# A nanobody at the strand edge of a rice HMA domain

The surface that this nanobody covered on its target, an HMA domain-containing protein from rice (Oryza), centred on a β-strand with backbone groups free for pairing. Helical residues offered a hydrophobic patch on one side, while on the other the face of the sheet carried a valine among long, charged side chains. All structures and outcomes described here were predicted by computation, and none was measured.

Target sequence: MKQKIVIKACMPCDGCRSKALGVAAKADGVISMAITGDDKDRLEVVGVGVDVTCLVICLRKKVRYAEN

Starting nanobody: QVQLQESGGGLVQAGGSLTLSCAVSGLISSIDAVGWFRQAPGKEREFVAAIILSDGAAYYTDSVKGRFTISRDNAKNTVFLQMNSLKPEDTAVYYCAANRKSDILVYNYPESYNYWGQGTQVTVSS

This is the structural model for those sequences.
């Protein structure tokens, strides 16, 4: 069964967005992914059996919120 | 601080319609999205719909797509869930929820939401 997961993440630059896509591409069960939203701050992931907790943890490690 | 108050629940026959309202008060500028979740007896709380306040983007669980519409008013203090073509399976307590702005959020997971209403009962009879 496919699931769609919509994640907001702080991705202010092309490098950050590439890192986020890389994290999603390595996750088990991911079929497709895209950056969406007016500010390019949403990561939409379609997959089967995706461990969302693990995905979020990996994103937090690789994609950082700029302080101020 | 943010407070949420649901209204509009009730008893409706299958095929009918209801509109739920979620009045949002307090520090609304701190909120990224408002969502609706529901919990049927003996089941886990499940995602129904969410609206992102900054751009109006809406997301729905598959079982309600085409039947439910999430929206907000122009004053941006009230979020609505228009429920059409209701089925007995839609019977549940419906909760509105809001999340604080954050670096990472998962809009269709209840763990991402910081503020919750008390819930409103929707009962769909056959």
């Amino acid at each position: 069964m496919k699931q769609k997961i919509v994640i907001k993440a702080c991705m202010p630059c092309d490098g950050c967005r590439s890192k986020a896509l890389g994290v999603a591409a390595k996750a088990d069960g991911v079929i497709s992914m895209a950056i969406t939203g007016d500010d390019k701050d949403r990561l939409e992931v379609v997959g089967v059996g995706v461990d969302v907790t693990c995905l979020v943890i990996c994103l937090r490690k690789k994609v950082r919120y700029a302080e101020n | 601080q943010v407070q949420l108050q649901e209204s509009g629940g009730g008893l409706v026959q299958a095929g009918g319609s209801l509109t739920l309202s979620c009045a949002v008060s307090g520090l609304i500028s701190s909120i990224d999205a408002v969502g609706w979740f529901r919990q049927a007896p003996g089941k886990e709380r499940e995602f129904v719909a969410a609206i992102i306040l900054s751009d109006g983007a809406a997301y729905y669980t598959d079982s309600v797509k085409g039947r439910f519409t999430i929206s907000r008013d122009n004053a941006k203090n009230t979020v609505f869930l228009q429920m059409n073509s209701l089925k007995p399976e839609d019977t549940a307590v419906y909760y509105c929820a809001a999340n604080r702005k954050s670096d990472i959020l998962v809009y269709n997971y209840p763990e991402s939401y910081n503020y919750w209403g008390q819930g409103t009962q929707v009962t769909v009879s056959s």

Residues are numbered sequentially along each chain, without an antibody scheme. The binder's CDR3 lay along the strand, with D103, L105 and Y107 making backbone hydrogen bonds to target C10, K8 and V6. The alternating binder residues I104 and V106 faced the helical patch, and CDR2 lay over target R42 and E44. Each variant was made from the baseline, the best design up to that point, and compared with it.

## 1. I104L and V106P

With I104L and V106P in CDR3, predicted affinity decreased. Binder I104 had rested against target A9, L59 and R60, and V106 against target V52. The variant could not be placed reliably. Proline may have distorted the paired strand, although neither swap was tested alone.

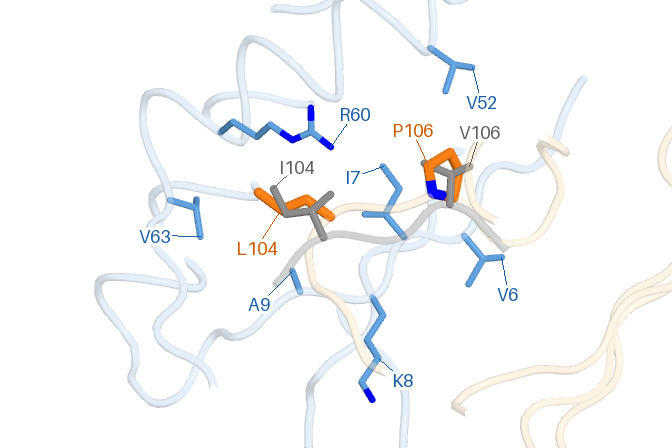
I104L and V106P near target A9, V52 and R60, with old side chains gray, new ones orange and target residues blue. The close-ups each come from a single predicted structure, whose polar contacts are dashed; a bond that most other predictions lack is treated as absent in the text.

## 2. D55K, Y59V and D103I

The variant carrying D55K, Y59V and D103I was predicted to bind more weakly, and its position on the target was uncertain. Binder D55 had formed a salt bridge with target R42, which lysine might repel. Valine could not reproduce the hydrogen bond from binder Y59 to target E44, and the third swap altered the residue paired with target C10. Any of these could have mattered.

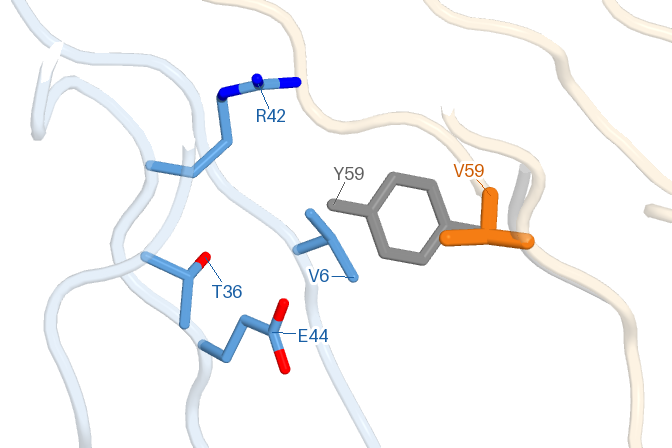
Y59V, laid onto the earlier pose, near target V6, R42 and E44.

## 3. I52L and Y109P

Combining I52L with Y109P lowered predicted affinity. Binder I52 had leaned on target R42, and Y109 had covered target V52. No dependable complex emerged, so loss of that aromatic cover was only one possible cause.

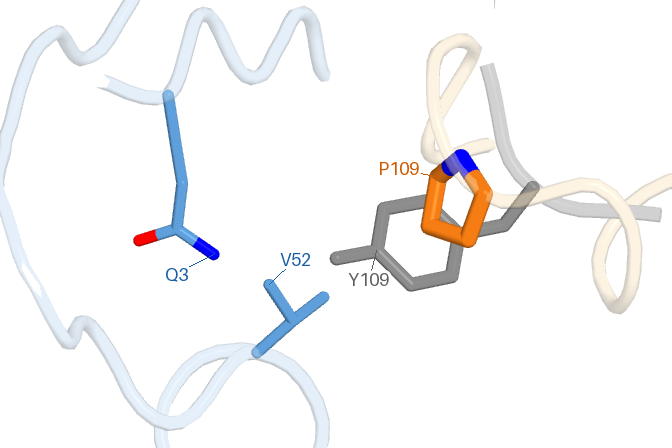
Y109P beside target Q3 and V52.

## 4. Y59W

The CDR2 swap Y59W left predicted affinity about the same. Tryptophan preserved the contact with target V6 and the hydrogen bond to target E44. Its larger ring also reached target R42, but binder I52 lost contact with that arginine, perhaps offsetting the gain. The starting design remained the baseline.

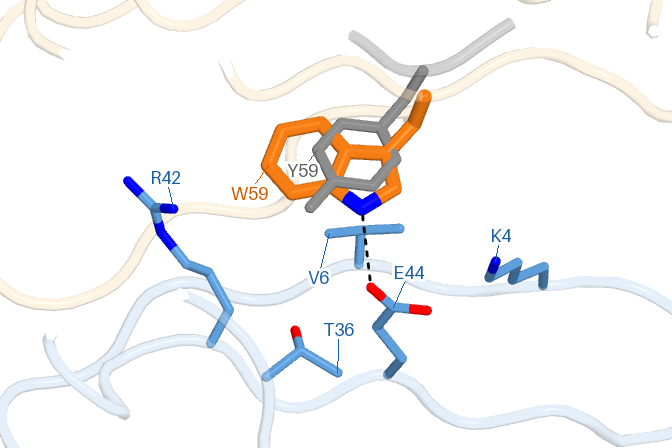
Y59W among target V6, R42 and E44.

## 5. I52S

With I52S in CDR2, the nanobody was predicted to bind more tightly, and it became the baseline. Serine replaced nonpolar contact with target R42 by a hydrogen bond, and binder Y107 gained one to the same residue. A small polar group apparently suited this charged surface, even though binder I104 and L105 lost packing against target A9 and K8.

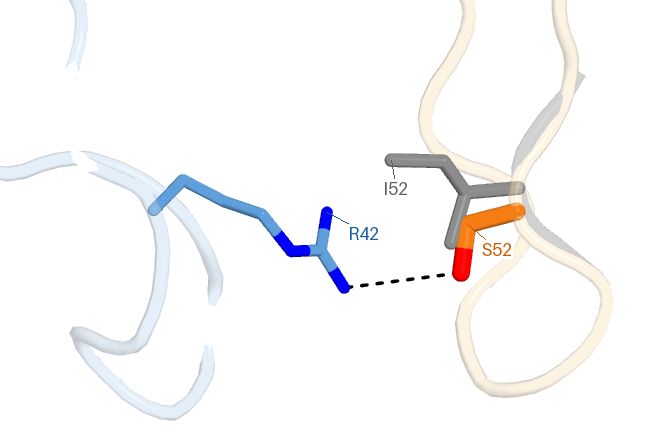
I52S next to target R42.

## 6. N99E

Predicted affinity increased with N99E, which was carried forward. Neither residue at this CDR3 position touched the target consistently, suggesting an indirect effect on the loops. Binder S54 gained a hydrogen bond to target K8, binder I104 and L105 recovered their packing, and binder D55 no longer sat near the like charge of target D38.

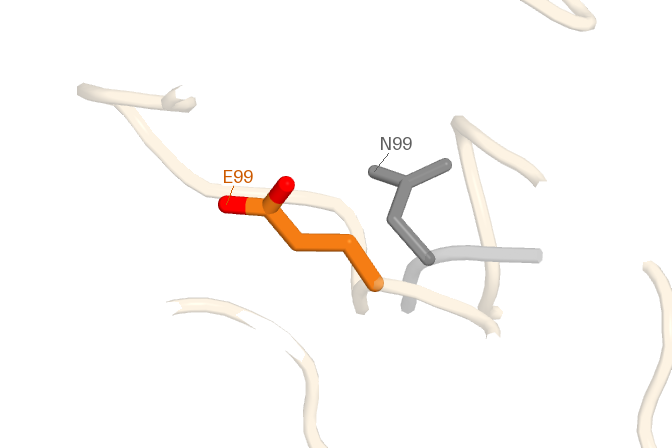
N99E, with no target residue close enough to draw.

## 7. A33L, S54P and Y59W

Together, A33L, S54P and Y59W increased predicted affinity, and all three were kept. Binder W59 spread across target K4, V6, R42 and E44, while L33 made no lasting contact. Proline gave up the hydrogen bond to target K8, but binder S52 now lay against that lysine. Binder D55 switched its salt bridge from target R42 to K8, taking over from binder D32. Since Y59W alone had been neutral earlier, the gain could not be assigned to tryptophan.

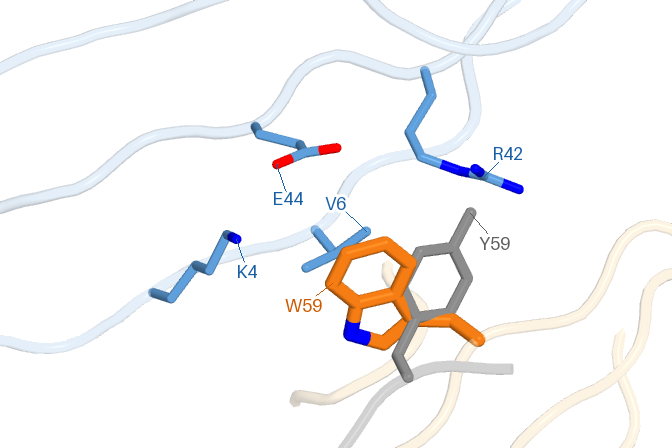
Y59W with target K4, V6, R42 and E44.

## 8. N108R and Y109K

The pair N108R and Y109K caused a large decrease in predicted affinity, leaving no trustworthy binding geometry. Binder N108 had hydrogen-bonded to the backbone of target K4 and V6, and Y109 had touched target V52. Long cationic side chains plausibly suited neither the close polar fit nor the hydrophobic one.

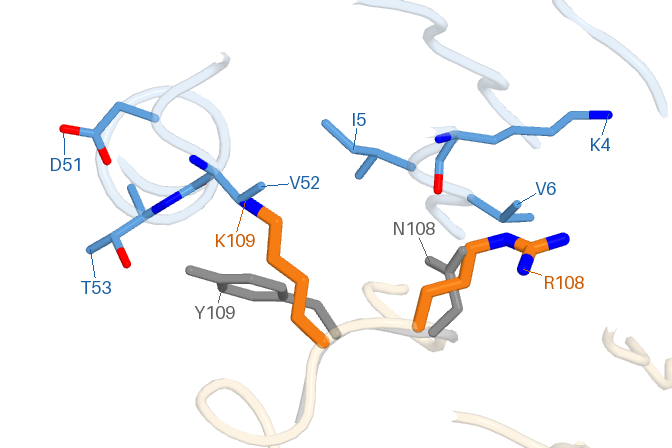
N108R and Y109K, laid onto the earlier pose, near target K4, V6 and V52.

## 9. S29D and A58T

The variant with S29D and A58T was predicted to bind more tightly and became the baseline. Position 29 in CDR1 had no stable target contact before or after, and position 58 in CDR2 only grazed target R42 in both forms. The contacts did not explain the gain.

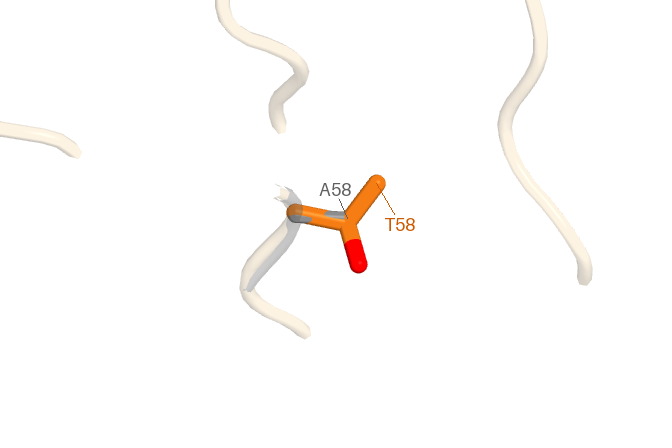
A58T, with no target residue near enough to be shown.

## 10. S52A and Y109L

Predicted affinity fell sharply with S52A and Y109L. Binder S52 had adjoined target K8, and Y109 target V52. The swaps removed a hydroxyl and an aromatic ring, but without a reliable model of the complex, the cause stayed unclear.

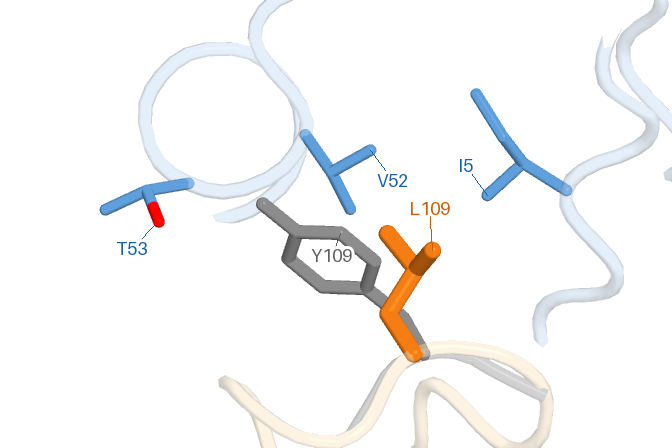
Y109L, laid onto the earlier pose, beside target I5, V52 and T53.

## 11. Y109R

On its own, Y109R decreased predicted affinity. Arginine still reached target V52, and both it and binder N108 gained contact with target I5. The added contacts did not compensate, perhaps because a flexible, charged chain covered this hydrophobic spot less well than a ring.

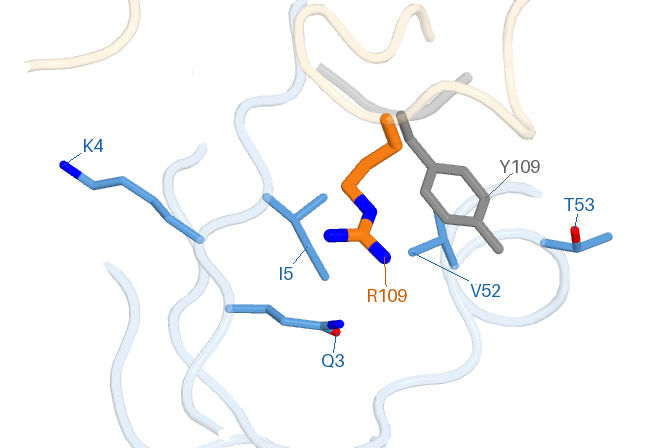
Y109R near target I5 and V52.

## 12. P110E

The CDR3 swap P110E raised predicted affinity and joined the baseline. Neither proline nor glutamate engaged the target steadily, but nearby binder Y107 gained contact with target I7. Removing proline's constraint may have let the loop settle against the strand.

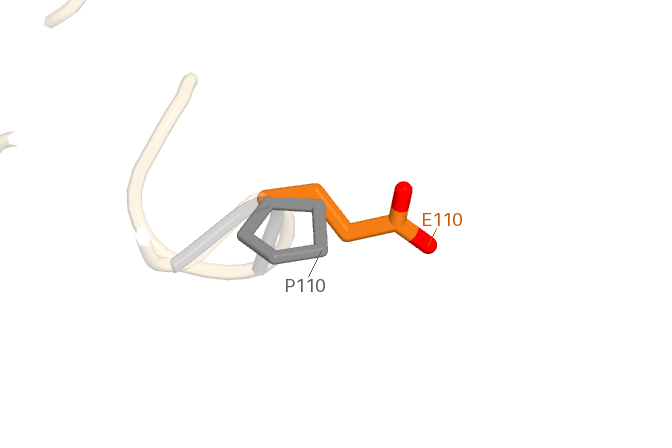
P110E, with no target residue within drawing range.

## 13. L105F

With L105F, the nanobody was predicted to bind far more weakly. Phenylalanine kept the backbone hydrogen bond to target K8 and added packing against it. Elsewhere, target R42 gained contacts with binder T58 and Y107 but lost W59, and binder D103 lost packing against target C10. The bulkier ring may have shifted the interface, though these changes hardly explained so large a decrease.

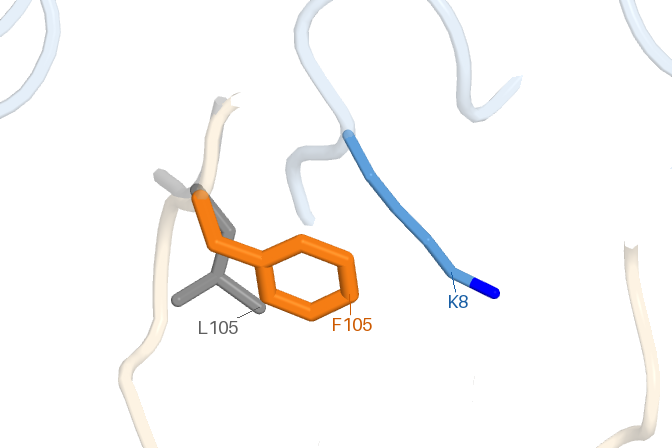
L105F beside target K8.

## 14. A57W, L105M and Y107E

The combination of A57W, L105M and Y107E greatly decreased predicted affinity. Binder W57 reached target D38 and R42, M105 lay against target K8, and E107 formed a salt bridge with target R42. Backbone pairing survived, but the tyrosine's contacts with target I7 and K8 disappeared, as did that of binder W59 with target R42. Lost aromatic packing may have outweighed the new charge pair.

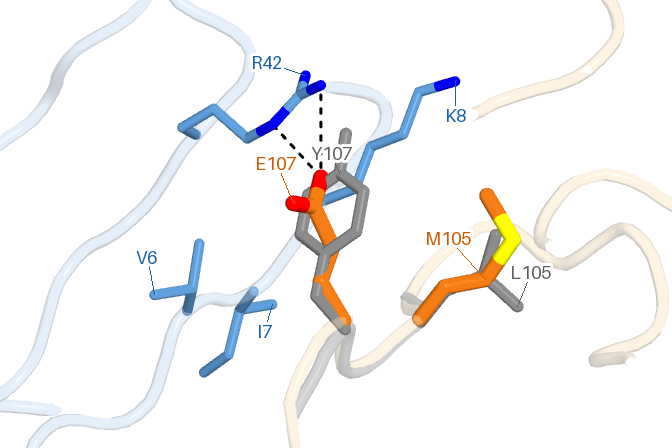
Y107E and L105M with target V6, I7, K8 and R42.

## 15. E99P

A large drop in predicted affinity followed E99P. Binder position 99 still made no consistent contact, yet D103 lost packing against target C10, and I104 lost a backbone hydrogen bond to target R60. Proline probably bent the approach to the binding segment of CDR3.

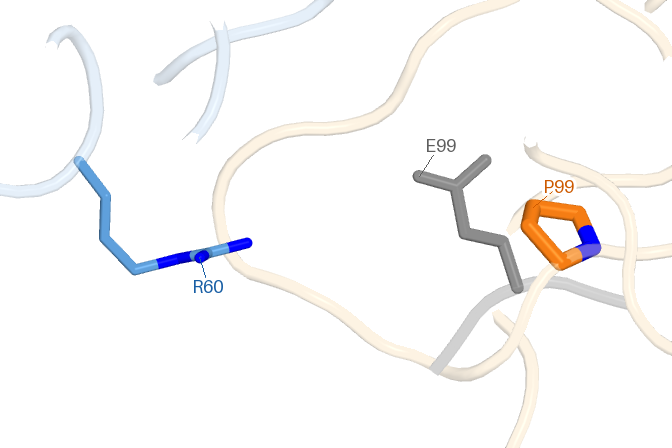
E99P with target R60.

## 16. D103Q and Y107R

The variant bearing D103Q and Y107R was predicted to bind much more weakly and had no well-defined placement. Glutamine removed a negative charge near target E67, which might have been expected to help. Arginine, however, replaced the ring lying on target V6, I7 and K8 with a positive charge in an already basic area, a plausible but untested cause.

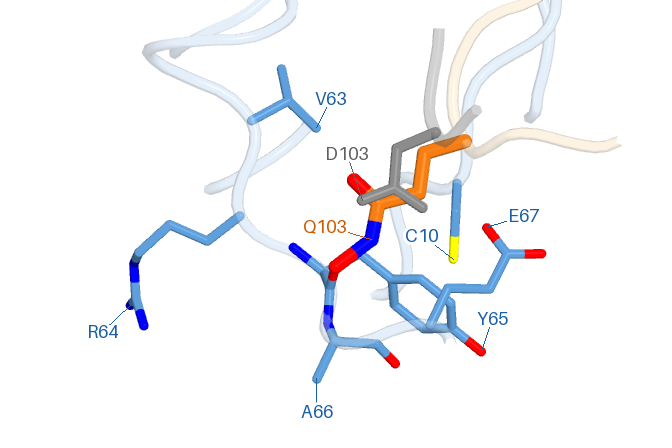
D103Q near target C10 and E67.

## 17. L33A, W59Y and D103P

With L33A, W59Y and D103P, predicted affinity decreased steeply. Binder position 33 remained without stable contact, and Y59 kept target V6 and hydrogen-bonded to target K4 but no longer covered R42 or E44. Binder P103, lacking an amide hydrogen, lost the backbone bond to target C10. That could have frayed the pairing, although the two reversions may also have contributed.

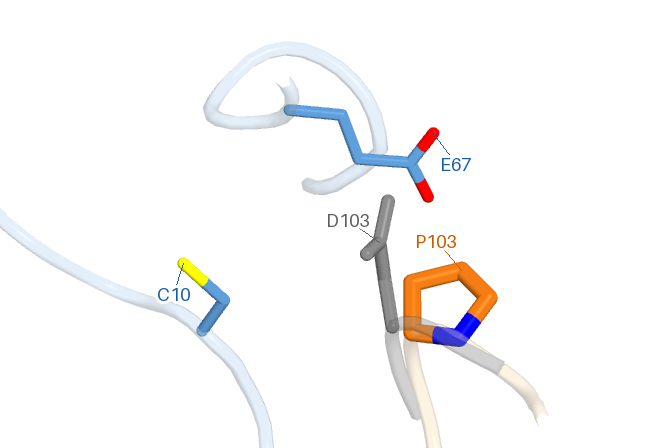
D103P beside target C10 and E67.

## The final design and what the target favored

The best design was variant 12, predicted to bind far more tightly than the start. It carried S29D, A33L, I52S, S54P, A58T, Y59W, N99E and P110E.

Final nanobody: QVQLQESGGGLVQAGGSLTLSCAVSGLIDSIDLVGWFRQAPGKEREFVAAISLPDGATWYTDSVKGRFTISRDNAKNTVFLQMNSLKPEDTAVYYCAAERKSDILVYNYEESYNYWGQGTQVTVSS

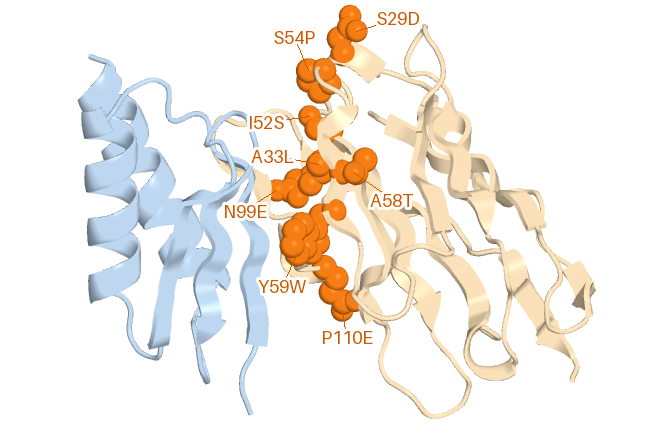
The final complex, with the target pale blue, the binder pale orange and side chains that differ from the start as orange spheres.

The predictions favored an intact CDR3 strand, paired through binder D103, L105 and Y107 to target C10, K8 and V6, with the small amide of binder N108 bonding to the target backbone. They favored keeping aliphatic side chains at binder 104 and 106 against the helical patch, leucine over phenylalanine at 105, and tyrosines at 107 and 109. In CDR2, the preferred arrangement placed a small polar residue at 52, an acid at 55 beside target K8, and an aromatic ring at 59 over target V6, R42 and E44.

Predicted gains came from around this core, including glutamates at binder 99 and 110 that had no steady target contact. The predictions argued against proline at 99 or within the paired segment, and against charged replacements at 107 to 109, although much of that evidence came from combined swaps. Every variant that altered binder residues 103 to 109 was predicted to bind more weakly, even when it added contacts.